# Fitting a helical minibinder to lumazine synthase

The starting design is an 89-residue helical minibinder with no well-defined position on its target, the bacterial enzyme 6,7-dimethyl-8-ribityllumazine synthase. All structures and binding outcomes here are computed, not measured.

Target sequence: MLNAKKGHSKKNDGSKLKIGIVVSQFNSNITKSMLDGALETLKENKVKAGNIKTVWVPGSFEIPLACQRLAQTKKYDALVAIGCVIKGQTDHYYYICNESSRGIMDVMLKFDIPIGFGVLTCNNLKQAQVRSRGKENKGREAAEAALMMINKV

Starting binder: MSSSSSSSSLDSEAESLVREAEELKRRASRALPSANEKLAFRLEFYINSLDTIIEEARRSRDDVLALREFMEEMRQLREQAEELLAEAA

Structure prediction before any mutation:
């Protein structure tokens, strides 16, 4: 029997990929749970623990700048942005949501780097908790999106 | 005087951060050989993160803002790593 088996996994074999994750400290119980989901997804796709860099920022408003700094290094194949903004915790809810989303999009397009979007914008804590756990975990979903885009045109 | 100088205070904070990170790293490293695959991945992730904090704290001992950022990162890492180490026990 030849040693040549199905060693040619799909293009999403992540064993050589370098991933940067930007995580907001605001609502940290939620964002930590989302980070766990993202890490689990990266492991499931064979991304090595030593190839994952995490950067913590104060809030979602600071995510775009951190993403830009990581992208500028040219060391990463994709980024994952993790944050949580809950309506009622700030009078700036819509402003923070809009500007963080726009800033992340700007970085992604300017540097031609996939950025998985995991910034939760929720009406209340219960919605955020649901979307940060289990199969609904948006951190997992953001990591999946980032990995899928590495393998797209 | 009994009041601390800022240079002495920063050195003490940097040393404390490095000691904490090194102790947590030692605990994680001791758990790694007996960890299952999922746990080993998480432990390796935290070990690498702690190495980064140790390196940067030593290089930034004169930078209050940098040290405060690493201290905040350390708080996040410690909580998650302690939960993981409890699973490993």

Mutations are always in the binder. Each design is built from and compared with the working design, the best so far, and only a predicted improvement is carried forward.

## Aromatic side chains on helices 2 and 3

The first design is Phe41Tyr + Glu69Arg, on helices 2 and 3 respectively. Without a settled pose, neither old residue has identifiable partners. Carrying this pair, the design is predicted to be a stronger binder, and both mutations stay.

Tyr41 nestles among the target's Leu39, Lys43, Ala49 and Ile52 and hydrogen-bonds to its Val47 backbone, while Arg69 finds no consistent partner. Tyrosine's hydroxyl may fix the ring in place, though the two mutations' effects cannot be separated.

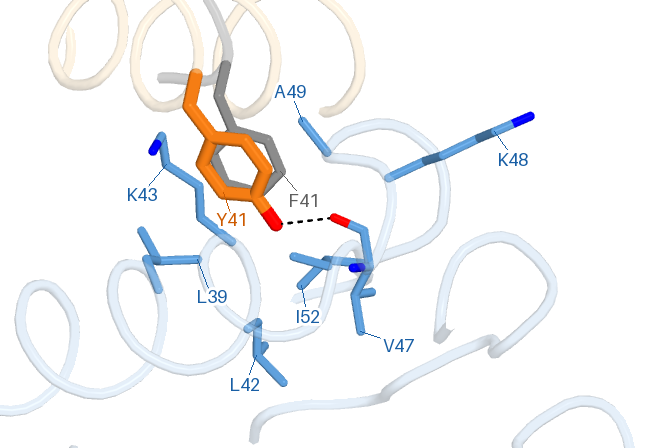
Phe41Tyr, with the old side chain in gray, the new one in orange and target residues, including Leu39, Lys43, Val47 and Ile52, in blue. Throughout, dashed lines are the polar contacts of just the one model drawn; only those that persist from model to model count as bonds in the text.

Asn48His + Glu72Phe + Gln80Phe comes next. Asn48 rests on target Gly50, Glu72 grazes target Gln25, and Gln80 lies against target Lys32 and Trp56. With these mutations, the binder ends up binding better in the prediction and becomes the working design.

His48 and Phe80 keep the same partners, while Phe72 reaches target Trp56 and Val57. Covering this hydrophobic surface plausibly helps, but any of the three could contribute.

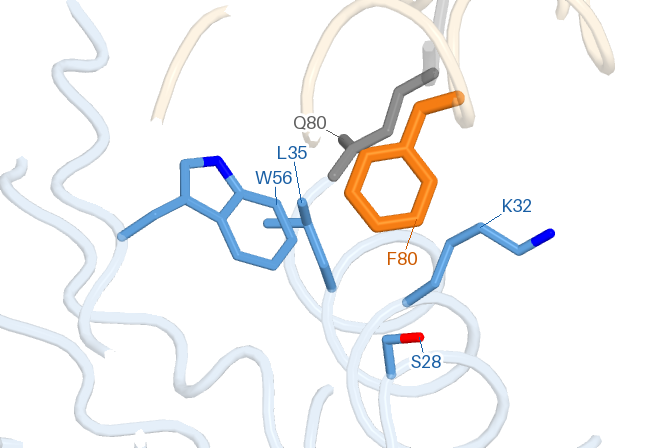
Gln80Phe beside target Ser28, Lys32, Leu35 and Trp56.

Phe45Ala + Gln76Asn shortens two side chains: Phe45, which sits on target Leu39, Ile52 and Thr54, and Gln76, which meets target Gln25 and Trp56. Compared with the working design, this binder shows a loss of predicted affinity.

Asn76 keeps its partners, but Ala45 reaches only target Ala49. Losing the ring's packing probably outweighs gains elsewhere, including hydrogen bonds from binder Tyr41 and Ser49 to the target backbone.

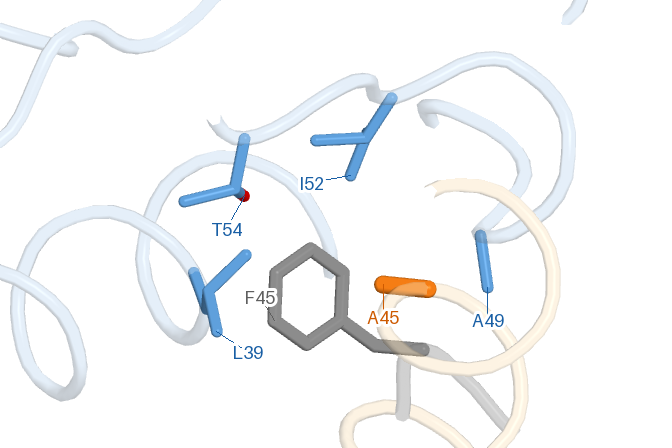
Phe45Ala with target Leu39, Ala49, Ile52 and Thr54.

The next change is Ser12Ala + Gln76Asn. Ser12, on helix 1, has no regular target contact, and Gln76 again starts against target Gln25 and Trp56. The predicted outcome is an improvement, so both are kept.

Ala12 stays out of the interface, Asn76 holds the same neighbors, and binder Glu73 gains a hydrogen bond to the target's Trp56 backbone. Asparagine may allow a closer fit, and alanine may stabilize its helix. This also points to Phe45Ala as the previous design's problem.

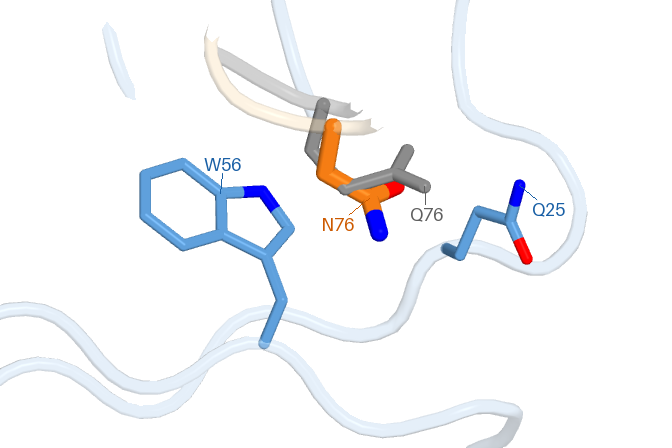
Gln76Asn next to target Gln25 and Trp56.

## Charges and rings across the binding face

In Lys38Tyr + Tyr41Asp + Glu73Trp, the outgoing Lys38 forms a salt bridge with target Glu40, Tyr41 fills the patch around target Leu39 and Val47, and Glu73 bonds to the target's Trp56 backbone. The combination is predicted to be a major setback.

The binder no longer has a reliable pose. Placing a charged aspartate on a largely nonpolar patch is a plausible cause, although all three mutations replace interacting residues.

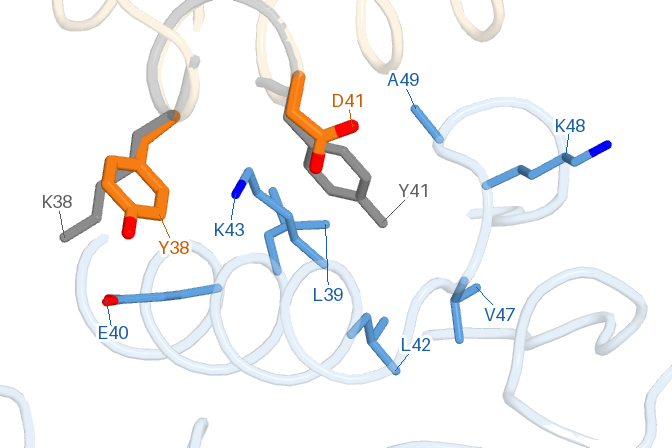
Tyr41Asp and Lys38Tyr, laid onto the earlier design's pose, near target Leu39, Glu40, Lys43 and Val47.

Thr52Glu replaces a helix 2 threonine that only brushes target Lys53. With this mutation, the modelled complex holds about as well as before, so Thr52 stays.

Glu52 makes a salt bridge with that lysine, while binder Tyr41 loses touch with target Leu39. These effects may cancel, and exposed salt bridges often add little because water already solvates both charges.

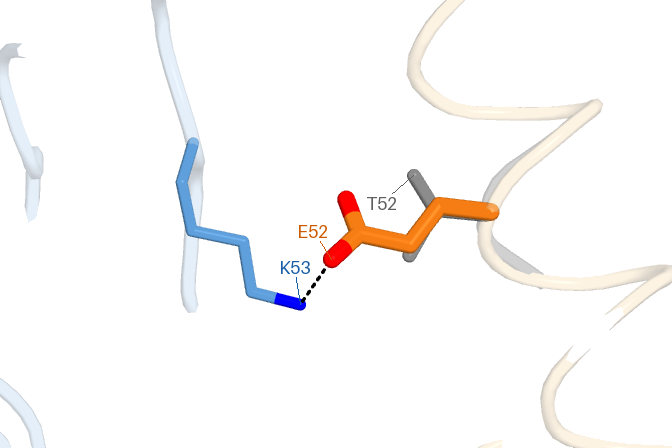
Thr52Glu and target Lys53.

On helix 3, Arg69Trp + Phe72Ser + Phe80Asn redistributes the rings. Arg69 has no steady partner, Phe72 covers target Gln25, Trp56, Val57 and Pro58, and Phe80 now leans on target Leu35. Carrying these mutations, the design is expected to be a much weaker binder.

Trp69 finds target Val55 and Val57, and Asn80 hydrogen-bonds to target Lys32, but Ser72 scarcely reaches target Gln25. The new contacts apparently cannot make up for removing both phenylalanines and the arginine.

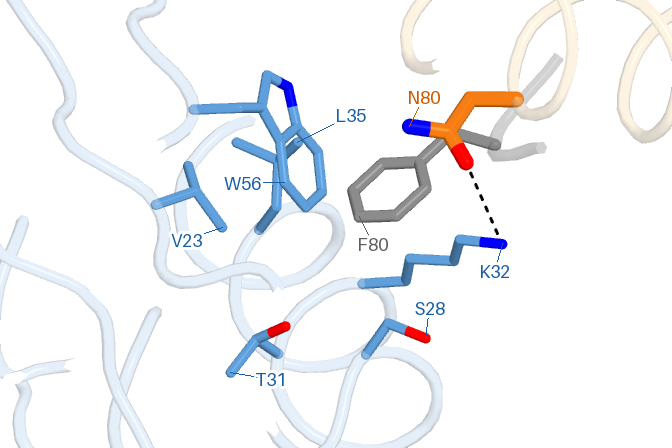
Phe80Asn among target Val23, Ser28, Thr31, Lys32, Leu35 and Trp56.

## The patch under binder position 45

Phe45Leu changes only the residue lying on target Leu39, Ile52 and Thr54. As for this mutation, the binder is predicted to end up binding far worse.

No dependable pose emerges. Leucine is hydrophobic too, so greasiness alone seems insufficient here, and side-chain shape may matter.

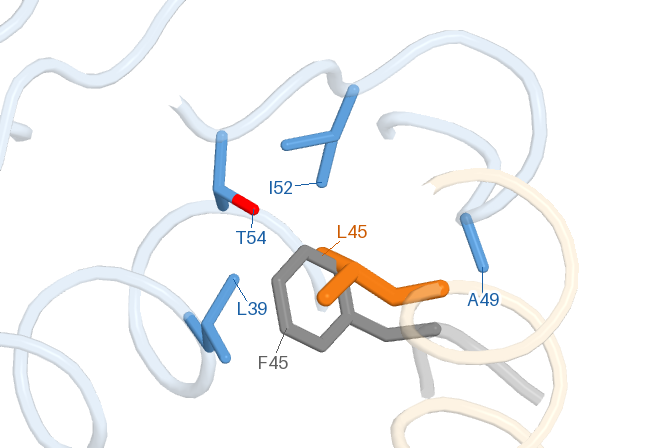
Phe45Leu with target Leu39, Ala49, Ile52 and Thr54.

Phe45Leu + Glu79Asp repeats that swap and shortens a helix 3 glutamate that skims target Ser28. Relative to the working design, this binder shows a large loss of computed affinity.

This time Leu45 touches the same target residues as phenylalanine did, and Asp79 has no lasting contact. The contacts do not explain so large a drop, but leucine is common to both designs.

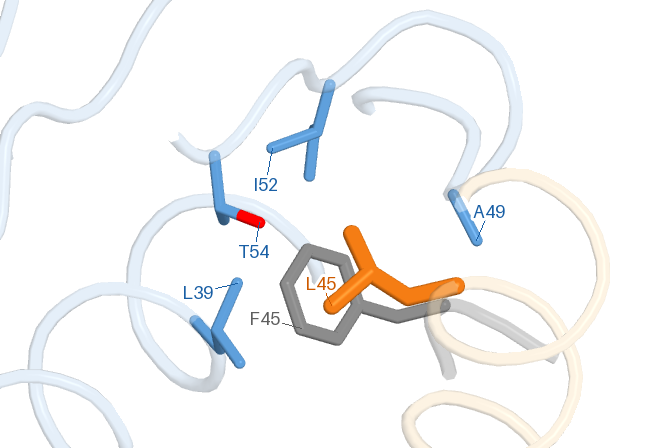
Phe45Leu, from the paired design, beside target Leu39, Ala49, Ile52 and Thr54.

Another design trims three residues: Phe45Ala + Asn76Gly + Phe80Ile. Phe45 starts on its usual patch, Asn76 on target Gln25 and Trp56, and Phe80 on target Leu35. The expected outcome for binding is a steep decline.

Ile80 settles on target Lys32 and Trp56, but Ala45 and Gly76 make only glancing contact, and binder Glu73 loses its hydrogen bond. Thinner packing on both helices probably hurts, and glycine may also loosen helix 3.

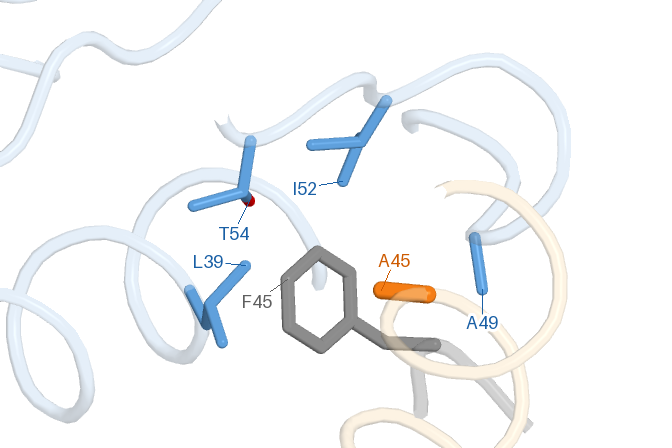
Phe45Ala, from the triple mutant, near target Leu39, Ala49, Ile52 and Thr54.

## The charged and polar rim

Lys38Glu + Arg42Val alters two helix 2 residues that form salt bridges with target Glu40 and Asp36, respectively. In the prediction, the pair is a severe setback.

Both bridges vanish, Glu38 just grazes target Lys43, and Val42 has no stable partner. The pose shifts, and binder Tyr41 leaves target Leu39. This acidic stretch of target helix appears to prefer positive charge opposite it.

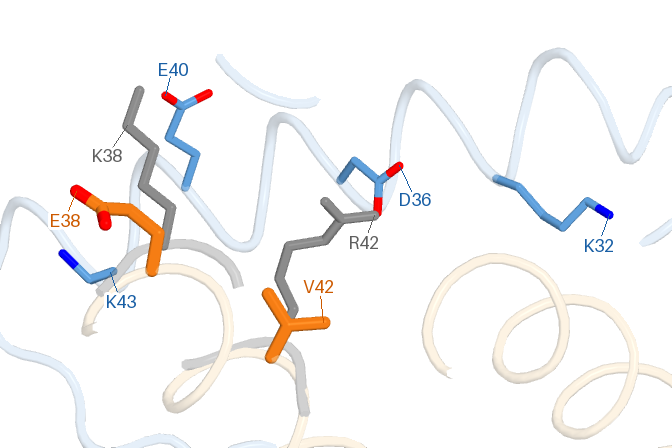
Lys38Glu and Arg42Val facing target Lys32, Asp36, Glu40 and Lys43.

Arg69Leu swaps out a helix 3 arginine with no persistent target contact. Owing to this mutation, the modelled complex weakens.

Leu69 finds no partner either, and binder Thr52 picks up contact with target Lys53, so the contacts leave the loss unexplained. Arginine may simply suit an exposed site better.

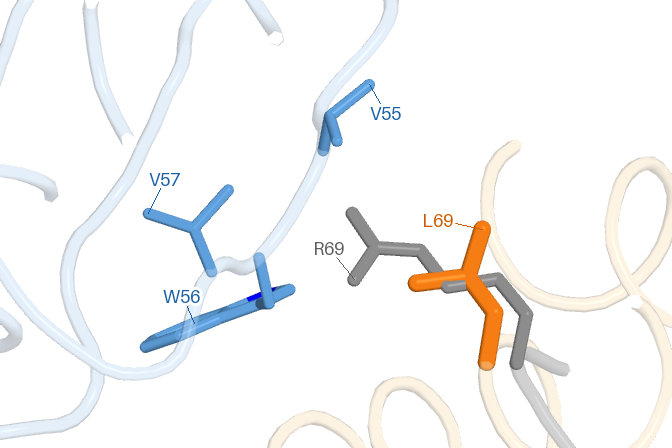
Arg69Leu near target Val55, Trp56 and Val57.

Arg42Lys keeps the positive charge on the residue paired with target Asp36. Carrying it, the design is predicted to be a stronger binder, and Lys42 joins the working design.

The salt bridge moves to target Glu40, and binder Phe80 gains contact with target Thr31. Lysine may preserve the attraction to the acidic helix while letting the binder seat more comfortably.

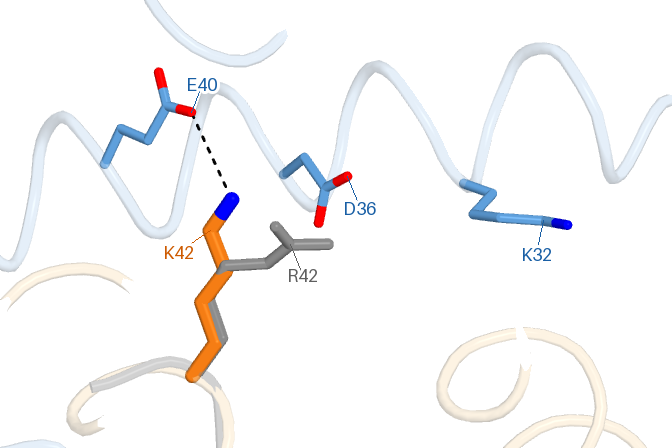
Arg42Lys with target Lys32, Asp36 and Glu40.

In Ser49Thr + Glu73Ser, the old Ser49 lightly touches target Thr54, while Glu73 lies against target Trp56 and bonds to its backbone. With this pair, the binder ends up binding far worse in the prediction.

Thr49 reaches target Trp56, but Ser73 hardly does, losing the hydrogen bond, and binder Phe80 leaves target Thr31. New links from binder His48 to the target's Gly50 backbone and binder Glu56 to target Lys53 do not compensate. Serine may be too short at position 73, though Thr49 could share the blame.

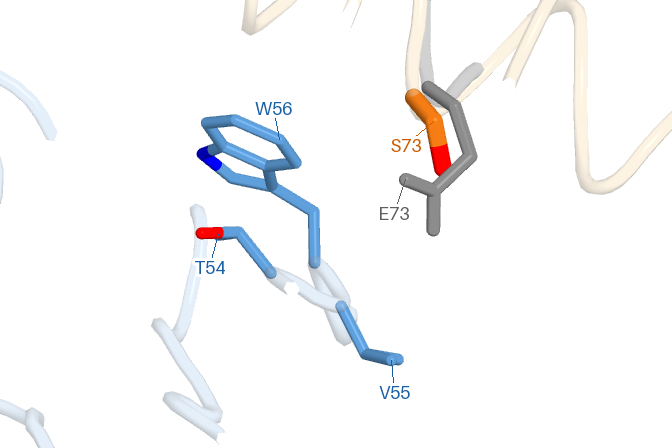
Glu73Ser alongside target Thr54, Val55 and Trp56.

## The hydrophobic center and the target's strand

Tyr41Arg + Asn76Tyr replaces the tyrosine bonded to the target's Val47 backbone and the asparagine against target Gln25 and Trp56. Compared with the working design, this binder shows a sharp loss of predicted affinity.

Its placement becomes uncertain. Arginine may be a poor substitute for a ring on nonpolar surface, and tyrosine may be too bulky at position 76.

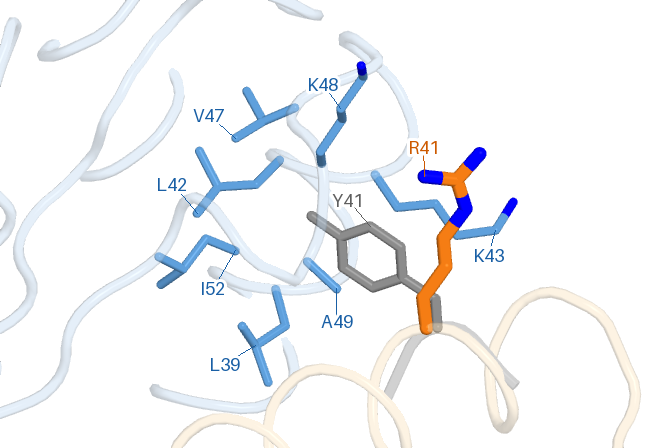
Tyr41Arg, laid onto the earlier design's pose, among target Leu39, Lys43, Val47, Ala49 and Ile52.

The next change is Phe45Val + Phe72Ile, removing one ring from target Leu39, Ile52 and Thr54 and another from the surface around target Trp56. The predicted outcome is essentially no change, so the phenylalanines stay.

Val45 contacts target Ala49 and Ile52, while Ile72 disengages. Binder Lys42 trades target Glu40 for Asp36 and Leu39, and binder His48 bonds to the target's Gly50 backbone. These adjustments may offset the missing rings and the loss of binder Glu73's hydrogen bond. Evidently neither ring is indispensable in every setting.

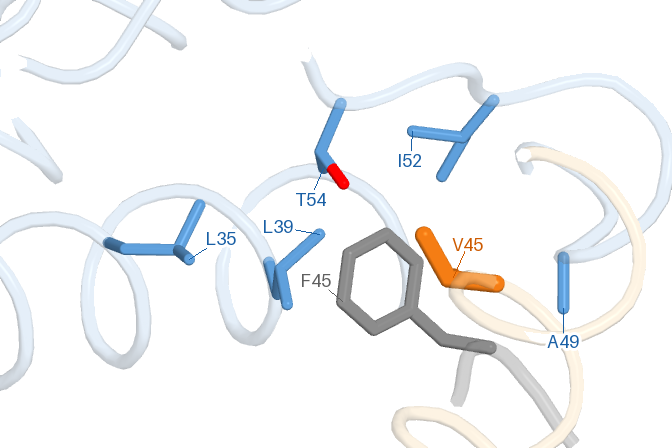
Phe45Val with target Leu35, Leu39, Ala49, Ile52 and Thr54.

Ser49Thr, now alone, adds a methyl group to the helix 2 residue that skims target Thr54. It is expected to be a setback.

Thr49 makes the same faint contact, but binder Leu77, Glu79 and Phe80 lose interactions with target Trp56, Ser28 and Val23, respectively. In these surroundings, the branched side chain may nudge helix 3 out of place.

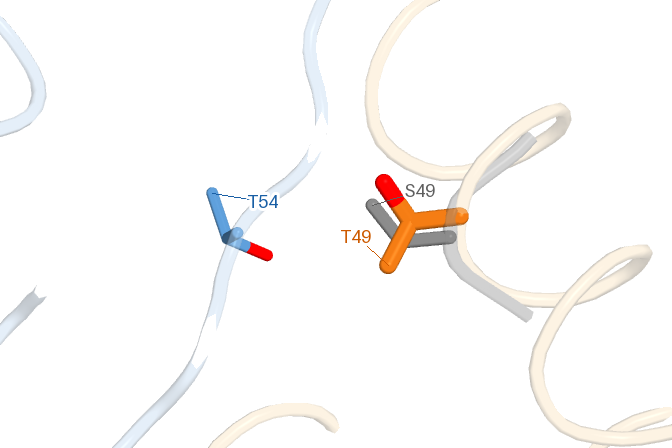
Ser49Thr opposite target Thr54.

Ser49Thr + Leu77Asn + Leu84Ala combines that mutation near target Thr54 with two on helix 3, where Leu77 rests on target Trp56 and Leu84 has no regular partner. Owing to this combination, the modelled complex strengthens, and all three are kept.

Thr49 still skims target Thr54, Asn77 brushes target Thr54 and Trp56, and Ala84 stays clear. Binder Arg69 gains a hydrogen bond to the target's Trp56 backbone, although some contacts go, including binder Lys42's salt bridge. Since Thr49 alone is unfavorable, one or both leucine replacements probably help, perhaps by making room for it.

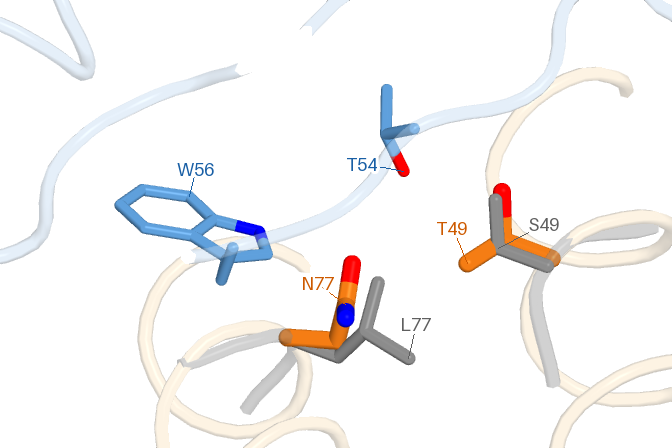
Leu77Asn and Ser49Thr beside target Thr54 and Trp56.

## The whole interface

That design is the best overall, with a confidently modelled interface and far better predicted binding than the start.

Final binder: MSSSSSSSSLDAEAESLVREAEELKRRASRALPSANEKLAYKLEFYIHTLDTIIEEARRSRDDVLALRRFMFEMRNNREFAEEALAEAA

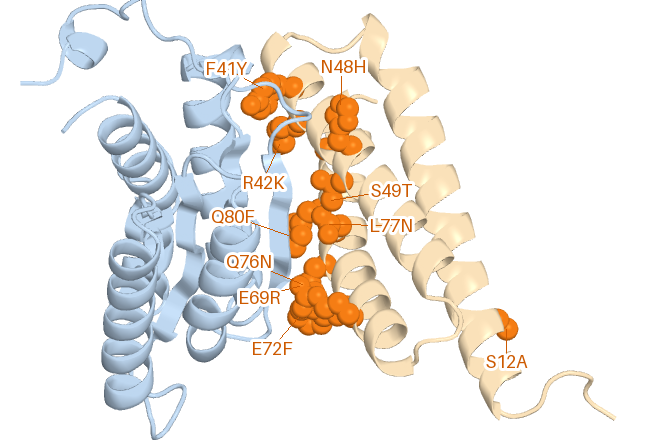
The whole final complex, with the target in pale blue, the binder in pale orange and side chains that differ from the start as orange spheres.

On binder helix 2, the predictions favor tyrosine at 41, combining nonpolar packing with a hydrogen bond to the target's Val47 backbone. They favor phenylalanine at 45, over target Leu39, Ile52 and Thr54, although valine is tolerated alongside Phe72Ile. Positive charge suits 38 and 42, opposite target Asp36 and Glu40, with lysine preferred at 42 even though it finishes unpaired near the like-charged target Lys32. Binder Glu37 and Glu56 complete the rim, pairing with target Lys43 and Lys53.

On helix 3, the favored arrangement surrounds target Trp56: phenylalanines at 72 and 80, a compact asparagine at 76, and Arg69 and Glu73 long enough to hydrogen-bond to its backbone.

The predictions argue against leucine or alanine at binder position 45, hydrophobic residues at 69 and, judging from combined mutations, charge at 41 or removing the positive charges at 38 and 42. They also favor weighing each mutation in context, since an added salt bridge may bring nothing, and a mutation that hurts alone can belong to a better combination.